The target was a putative quinol monooxygenase from Simiduia.

Target sequence: MSATRINRFVAKAGQADALKLFLTELIPYITASPGCESCELLQQESQKTEFFIVEKWHDKAAHQASVAGFPKDKIQSAMALLAEAPQGNYYQRC

Starting nanobody, numbered sequentially along the chain: QVQLQESGGGLVQAGGSLRLSCAASGRTFSIIVMGWFRQAPGKEREFVTAIDLFFRATNYADSVKGRFTISRDNAKNTAYLQMNSLKPEDTAVYYCAGEVGRDYTKPSAYDYWGQGTQVTVSS

In silico complex, binder last:
């Protein structure tokens, strides 16, 4: 069953460019992951600290494998840029 | 530098539910995965579930999939394990663990461990 994953990230004040850089570099990793069908990074037009990543996956297992394979030391640096805990959910096409 | 403390264990009848808590204190910003493991008498510690704190992805052992749910309250630095439809084979000491990297389904990947809380499921 195909799966859409949507994650929301919010940068601390003054950290929007740093978070944007990290998320931009994350896109090639996600896109190259087995089972990834598409991946887009979005920044809110007015609130420049707010970002979404919208991903299409062959199934949930492919998404979970991609997450498990990502280098954790890079995640620690990114966590320090966030104003709030990230959000993430699976969605179905209607 | 990080202390983990489990709570919520106890005796419950088969088919029942129990909610475990794992409170983290100290330098908690270094934890990027929180997990639950369990150990029955005479057996090795086995993976139950984990949650990634950045991507918010979860992973479950096949034996608990559909019955157990991991969640996290970031404001309280607390992870929860909701256990439903409990079976006698779920009887074990449950350990909370925190890790910095690598394969989070292995005990060796975890840097911080709680002291454990006993869950006993009677038939």
């Amino acid at each position: 069953m195909s799966a859409t994953r949507i994650n929301r990230f919010v940068a601390k004040a003054g950290q929007a460019d740093a978070l944007k850089l990290f998320l931009t570099e994350l896109i090639p990793y996600i896109t190259a992951s087995p089972g990834c069908e598409s991946c887009e990074l979005l920044q809110q037009e007015s609130q420049k600290t707010e970002f979404f990543i919208v991903e299409k996956w062959h199934d949930k297992a492919a998404h979970q494998a991609s997450v498990a394979g990502f280098p954790k030391d890079k995640i620690q640096s990114a966590m320090a840029l966030l104003a709030e805990a990230p959000q993430g959910n699976y969605y179905q096409r209607c | 530098q990080v202390q983990l403390q489990e709570s919520g264990g106890g005796l419950v009848q088969a088919g029942g539910s129990l909610r475990l808590s794992c409170a983290a204190s100290g330098r908690t910003f270094s934890i990027i995965v929180m997990g639950w493991f369990r150990q029955a008498p005479g057996k090795e510690r086995e993976f139950v579930t984990a949650i990634d704190l950045f991507f918010r992805a979860t992973n479950y052992a096949d034996s608990v999939k559909g019955r157990f749910t991991i969640s996290r309250d970031n404001a309280k630095n607390t992870a929860y394990l909701q256990m439903n439809s409990l079976k006698p084979e779920d009887t074990a000491v449950y350990y909370c663990a925190g890790e910095v990297g690598r394969d989070y389904t292995k005990p060796s990947a975890y840097d911080y461990w709680g002291q454990g809380t006993q869950v006993t499921v009677s038939s």

All structures and effects on binding described here came from computational prediction, and none was measured in a laboratory.

The first step made S30F in the binder's CDR1, and this form was predicted to grip the target far less tightly. S30 had only grazed Q76 on a target helix. With phenylalanine there, the binder could not be placed with confidence, perhaps because the ring needed more room than the site offered. The starting design remained the baseline.

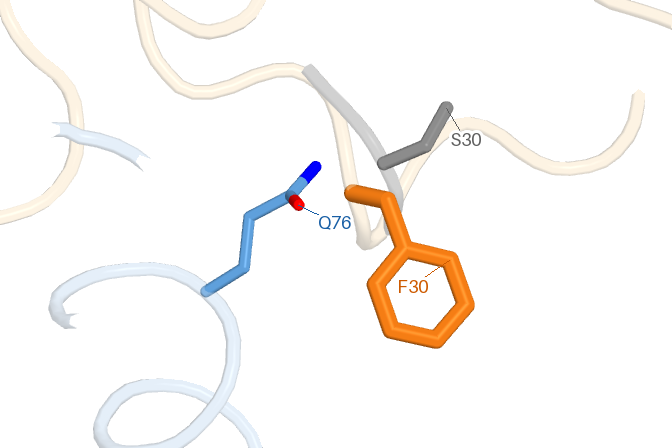
S30F laid onto the earlier pose near target Q76, with the old side chain gray, the new one orange and the target blue. Here and below, any dashes link polar atoms that lie close in one sampled model; a bond that most other predictions lack is treated as absent in the text.

Per the model, Y104N in CDR3 probably left recognition of the target intact. The tyrosine had rested against target A68, whereas asparagine found no steady partner, and the salt bridge from binder D52 to target K72 also disappeared. Neither contact therefore seemed essential. Having brought no gain, the mutation was dropped.

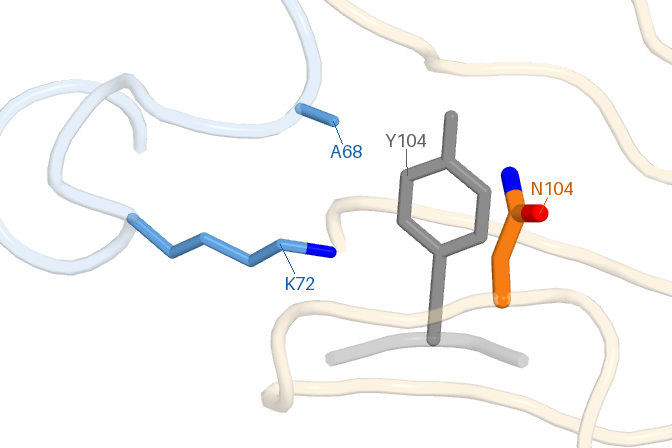
Y104N with target A68 and K72.

Given S30A, F54Y and Y104F together, the binder was expected to bind far worse. No reliable pose remained. Binder F54, in CDR2, had sat among target F9, F22, I75, A78, M79 and L82, a hydrophobic pocket where burying a tyrosine hydroxyl could be costly. That made F54Y a plausible culprit, although this step could not separate the three mutations.

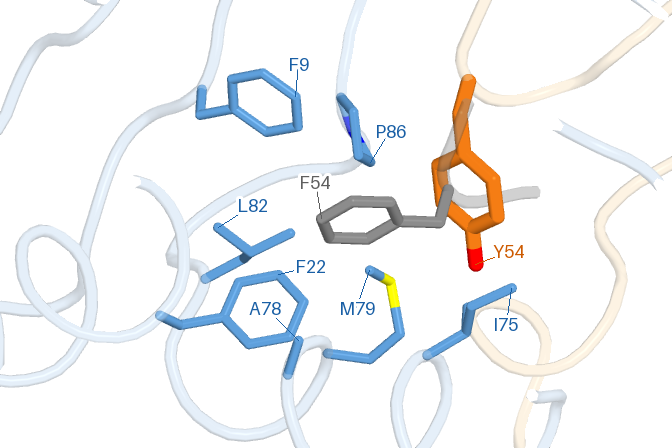
F54Y among target F9, F22, I75, A78, M79, L82 and P86.

I32F, in CDR1, was modelled as a far worse binder. The isoleucine had lain against K72, I75 and Q76 on a target helix, and the phenylalanine variant had no dependable placement. Both side chains are hydrophobic, so size or shape was the likelier problem.

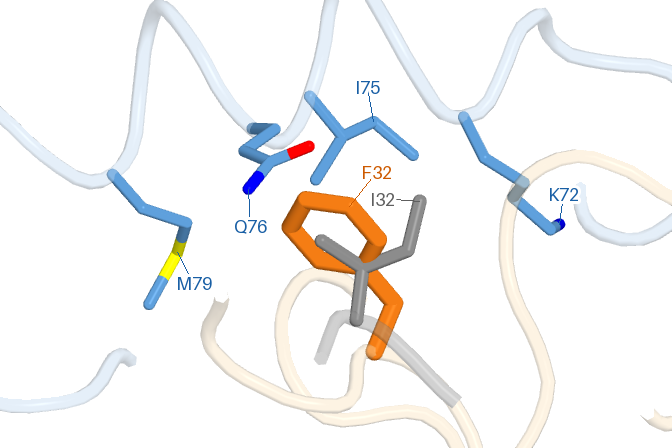
I32F beside target K72, I75, Q76 and M79.

D52K, in CDR2, was computed to be strongly unfavorable for binding. The aspartate had touched target V67 and paired with target K72, and after the mutation the pose became uncertain. Since the salt bridge had been lost harmlessly with Y104N, the damage more likely came from the lysine itself, longer and positively charged beside another lysine.

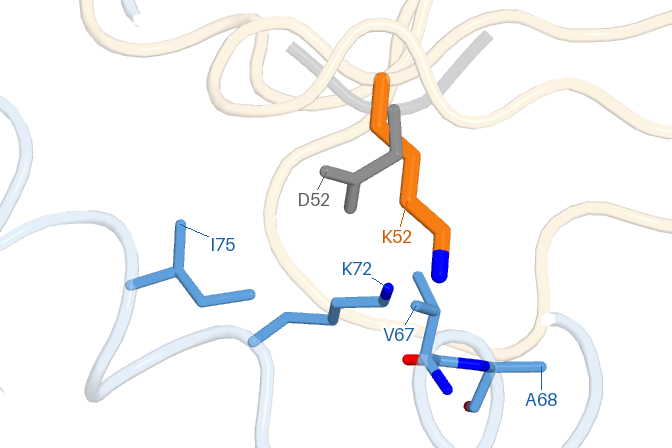
D52K laid onto the earlier pose, with target V67, A68, K72 and I75.

The I32H form was predicted to hold the target far less tightly. Isoleucine's contacts with target K72, I75 and Q76 gave way to an unresolved pose. Histidine's flat, polar ring was presumably a poor substitute for an aliphatic side chain.

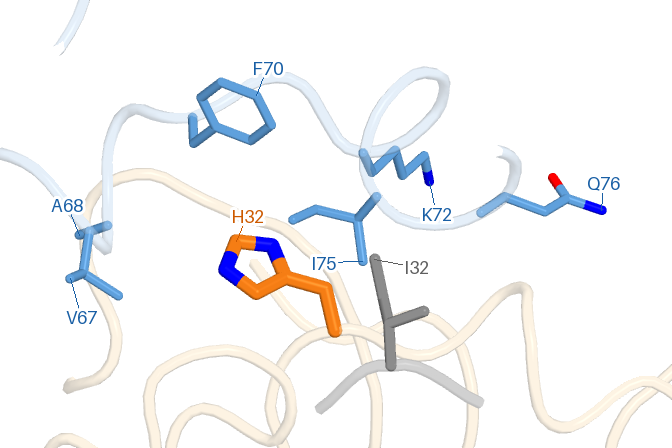
I32H with target V67, A68, F70, K72, I75 and Q76.

According to the model, I32Q probably impaired recognition severely. Again, no convincing arrangement replaced the original packing on the target helix. Glutamine is flexible and has no ring, so rigid bulk could not be the whole explanation at this position; hydrophobic character seemed to matter too.

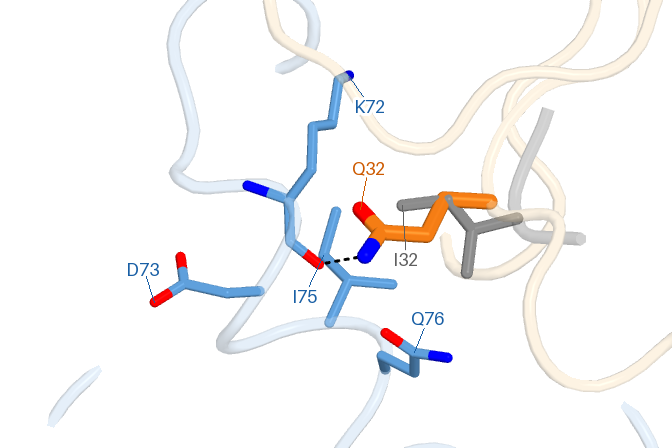
I32Q near target K72, D73, I75 and Q76.

With R56G in CDR2, the binder was expected to bind worse. The arginine had leaned on target P86 and Q87, while the glycine variant could not be positioned reliably. Removing the side chain may have both sacrificed that packing and loosened the loop carrying binder F54 and F55.

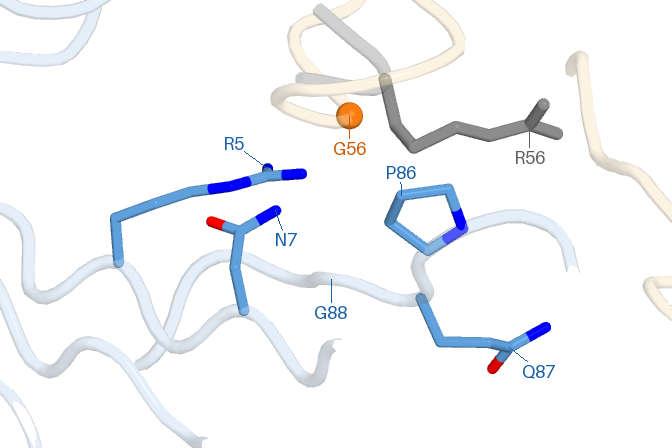
R56G with target R5, N7, P86, Q87 and G88.

G101F, in CDR3, gave a far worse binder in the prediction. The glycine had just brushed target K72, and the variant lacked a trustworthy pose. A large ring may have crowded the interface or disturbed the shape of the loop.

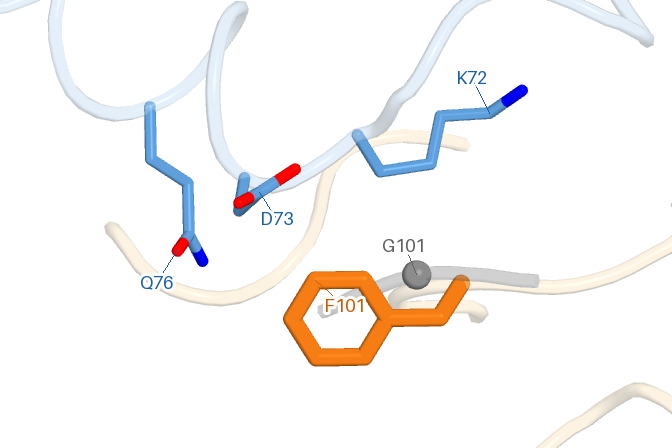
G101F near target K72, D73 and Q76.

L53F, in CDR2, was modelled as highly unfavorable for binding. The leucine had made only glancing contact with target M79 and P86, yet its replacement left the complex poorly defined. Those light contacts did not explain so large a loss.

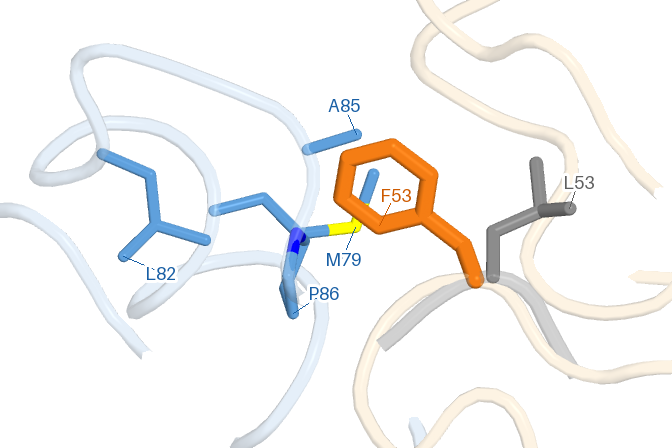
L53F with target M79, L82, A85 and P86.

Variant I32Y showed a large loss in predicted affinity. Where isoleucine had fitted against target K72, I75 and Q76, tyrosine yielded no settled pose. Together with phenylalanine and histidine, it suggested that rings fitted this site badly regardless of polarity.

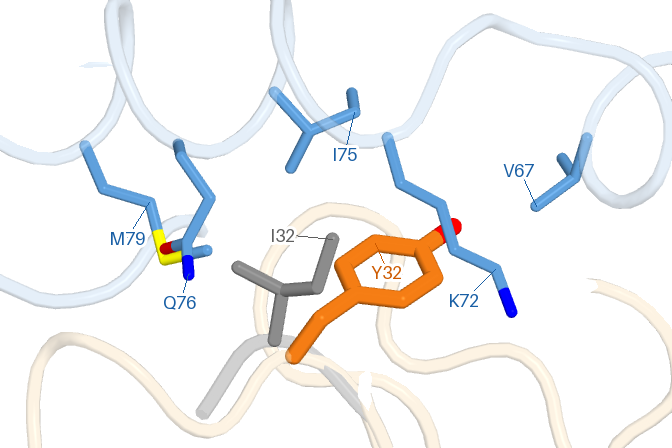
I32Y beside target V67, K72, I75, Q76 and M79.

The V33T form, altered in CDR1, was predicted to grip less tightly. Valine had scarcely reached target K72, and with threonine the binder's placement was doubtful. The two side chains are similar in shape, so the new hydroxyl may have disturbed the binder's own packing. The baseline was still the starting design.

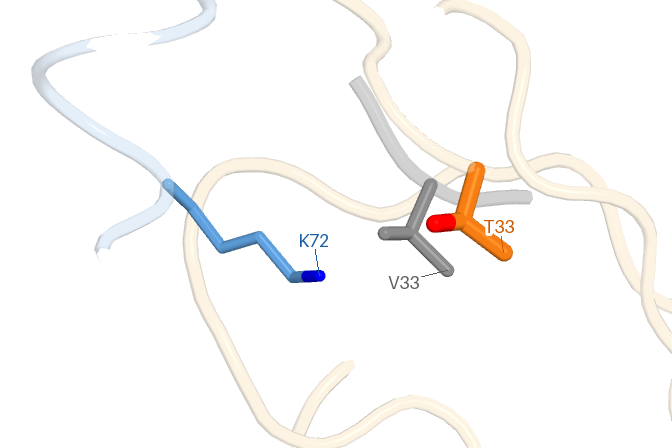
V33T with target K72.

Per the model, R56V probably enhanced recognition of the target. Valine kept the contacts with target P86 and Q87, added target G88, and formed a backbone hydrogen bond to target R5. Beta-branched residues favor an extended backbone, which may have suited the neighboring target strands and would also fit the loss seen with flexible glycine. R56V entered the baseline.

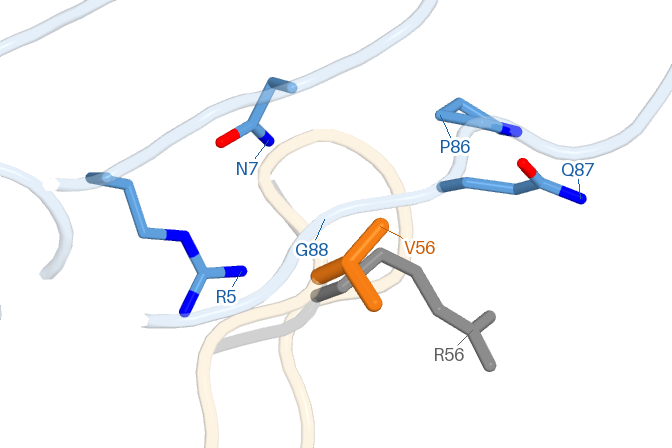
R56V with target R5, N7, P86, Q87 and G88.

When that baseline was given S30T, G101V and Y104Q, it was expected to bind worse. Binder S30 had by then gained a backbone hydrogen bond to target Q76, but threonine merely skimmed that residue. V101 touched target K72 as lightly as glycine had, and Q104 lost the tyrosine's contact with target A68. The missing hydrogen bond may have mattered, but no mutation was isolated, and all three were discarded.

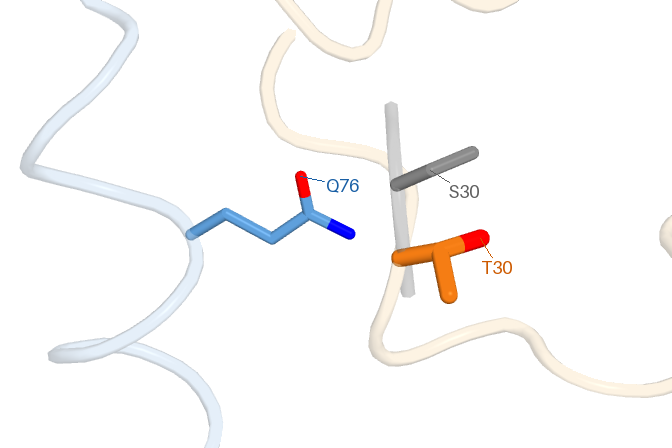
S30T beside target Q76.

A57L, in CDR2, was modelled as a better binder. Alanine had reached only target V67, whereas leucine spanned Q64 and V67 on a target helix and Y90 on a strand. The broader packing apparently outweighed two losses, the contact of binder D52 with target V67 and a backbone hydrogen bond from binder T58 to target Q64. A57L was carried forward with R56V.

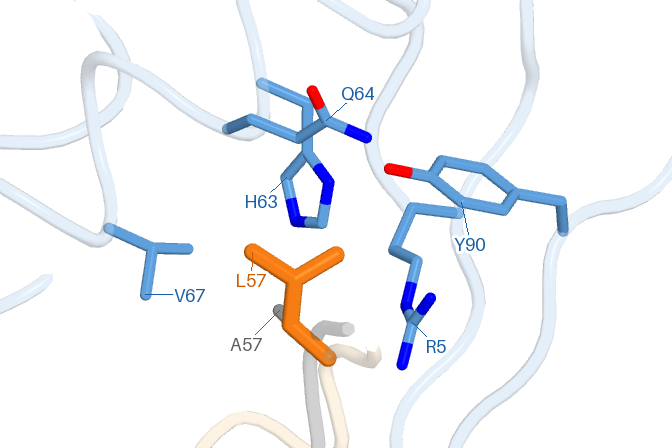
A57L among target R5, H63, Q64, V67 and Y90.

The combination of F29S, I32L and R102W was computed to be favorable for binding. In CDR3, R102 had only skirted the target from A68 to K72. Tryptophan instead lay against target V67, A68 and I75 and hydrogen-bonded to the V67 backbone, a pairing of roles that suits an indole, with its broad nonpolar face and NH donor.

In CDR1, L32 contacted target K72 and Q76, where isoleucine in the baseline had contacted I75 and Q76, and S29 gave up a faint contact with target M79. Binder L57 also lost touch with target Y90. The tryptophan offered the most visible explanation, but the gain could be assigned only to the trio, all of which joined the baseline.

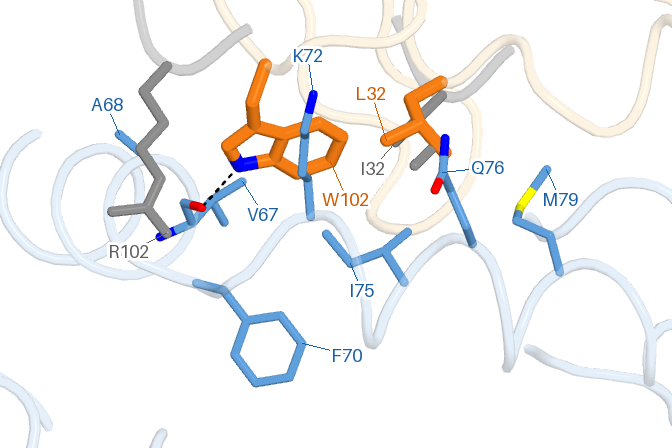
R102W and I32L with target V67, A68, F70, K72, I75, Q76 and M79.

Variant Y104R showed a gain in predicted affinity. Tyrosine in the baseline and arginine in the variant each made only marginal contact with target V67, so the contacts did not account for the improvement. The mutation was kept.

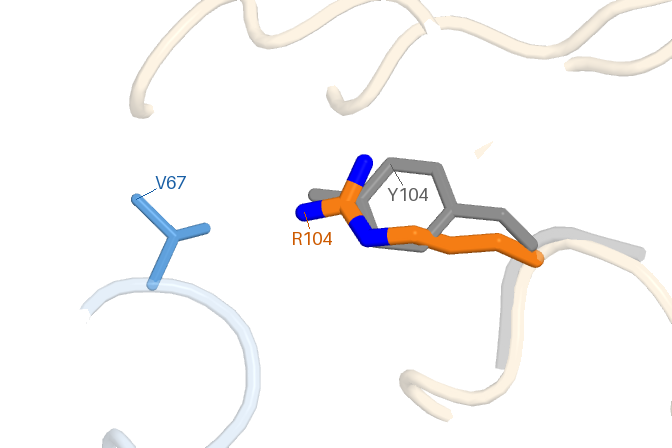
Y104R near target V67.

The best design overall carried F29S, I32L, R56V, A57L, R102W and Y104R. It was predicted to bind far better than the starting nanobody, with a confidently modelled interface.

Final sequence: QVQLQESGGGLVQAGGSLRLSCAASGRTSSILVMGWFRQAPGKEREFVTAIDLFFVLTNYADSVKGRFTISRDNAKNTAYLQMNSLKPEDTAVYYCAGEVGWDRTKPSAYDYWGQGTQVTVSS

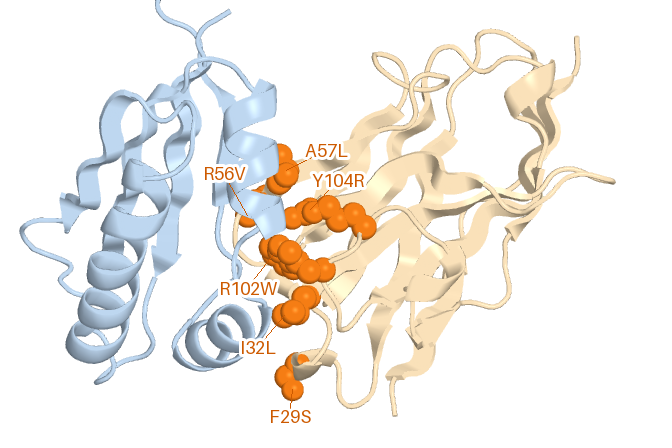
The final complex, with the target pale blue, the binder pale orange and side chains that differ from the start as orange spheres.

For this target, the predictions favored a largely hydrophobic interface centered on CDR2 and secured by backbone hydrogen bonds. Binder F54 filled the pocket of target F9, F22, I75, A78, M79 and L82. Binder F55, never varied, lay against target L26, V67, F70 and I75 and made backbone hydrogen bonds to target R5 and N7. Beside this aromatic pair, the preferred residues were a beta-branched valine at 56, along the target strands, and a leucine at 57, which reached target Q64, V67 and once again Y90 in the final complex.

Around that core, the favored design had an aliphatic side chain at 32 against target Q76, a tryptophan at 102 against target V67, A68 and I75, and framework N74 against target A85. Arginine was preferred at 104, for no evident structural reason. In the backgrounds tried, the predictions argued against rings or glutamine at binder position 32, phenylalanine at 30, 53 or 101, threonine at 33, lysine at 52, glycine at 56 and, less certainly, a hydroxyl on the ring at 54.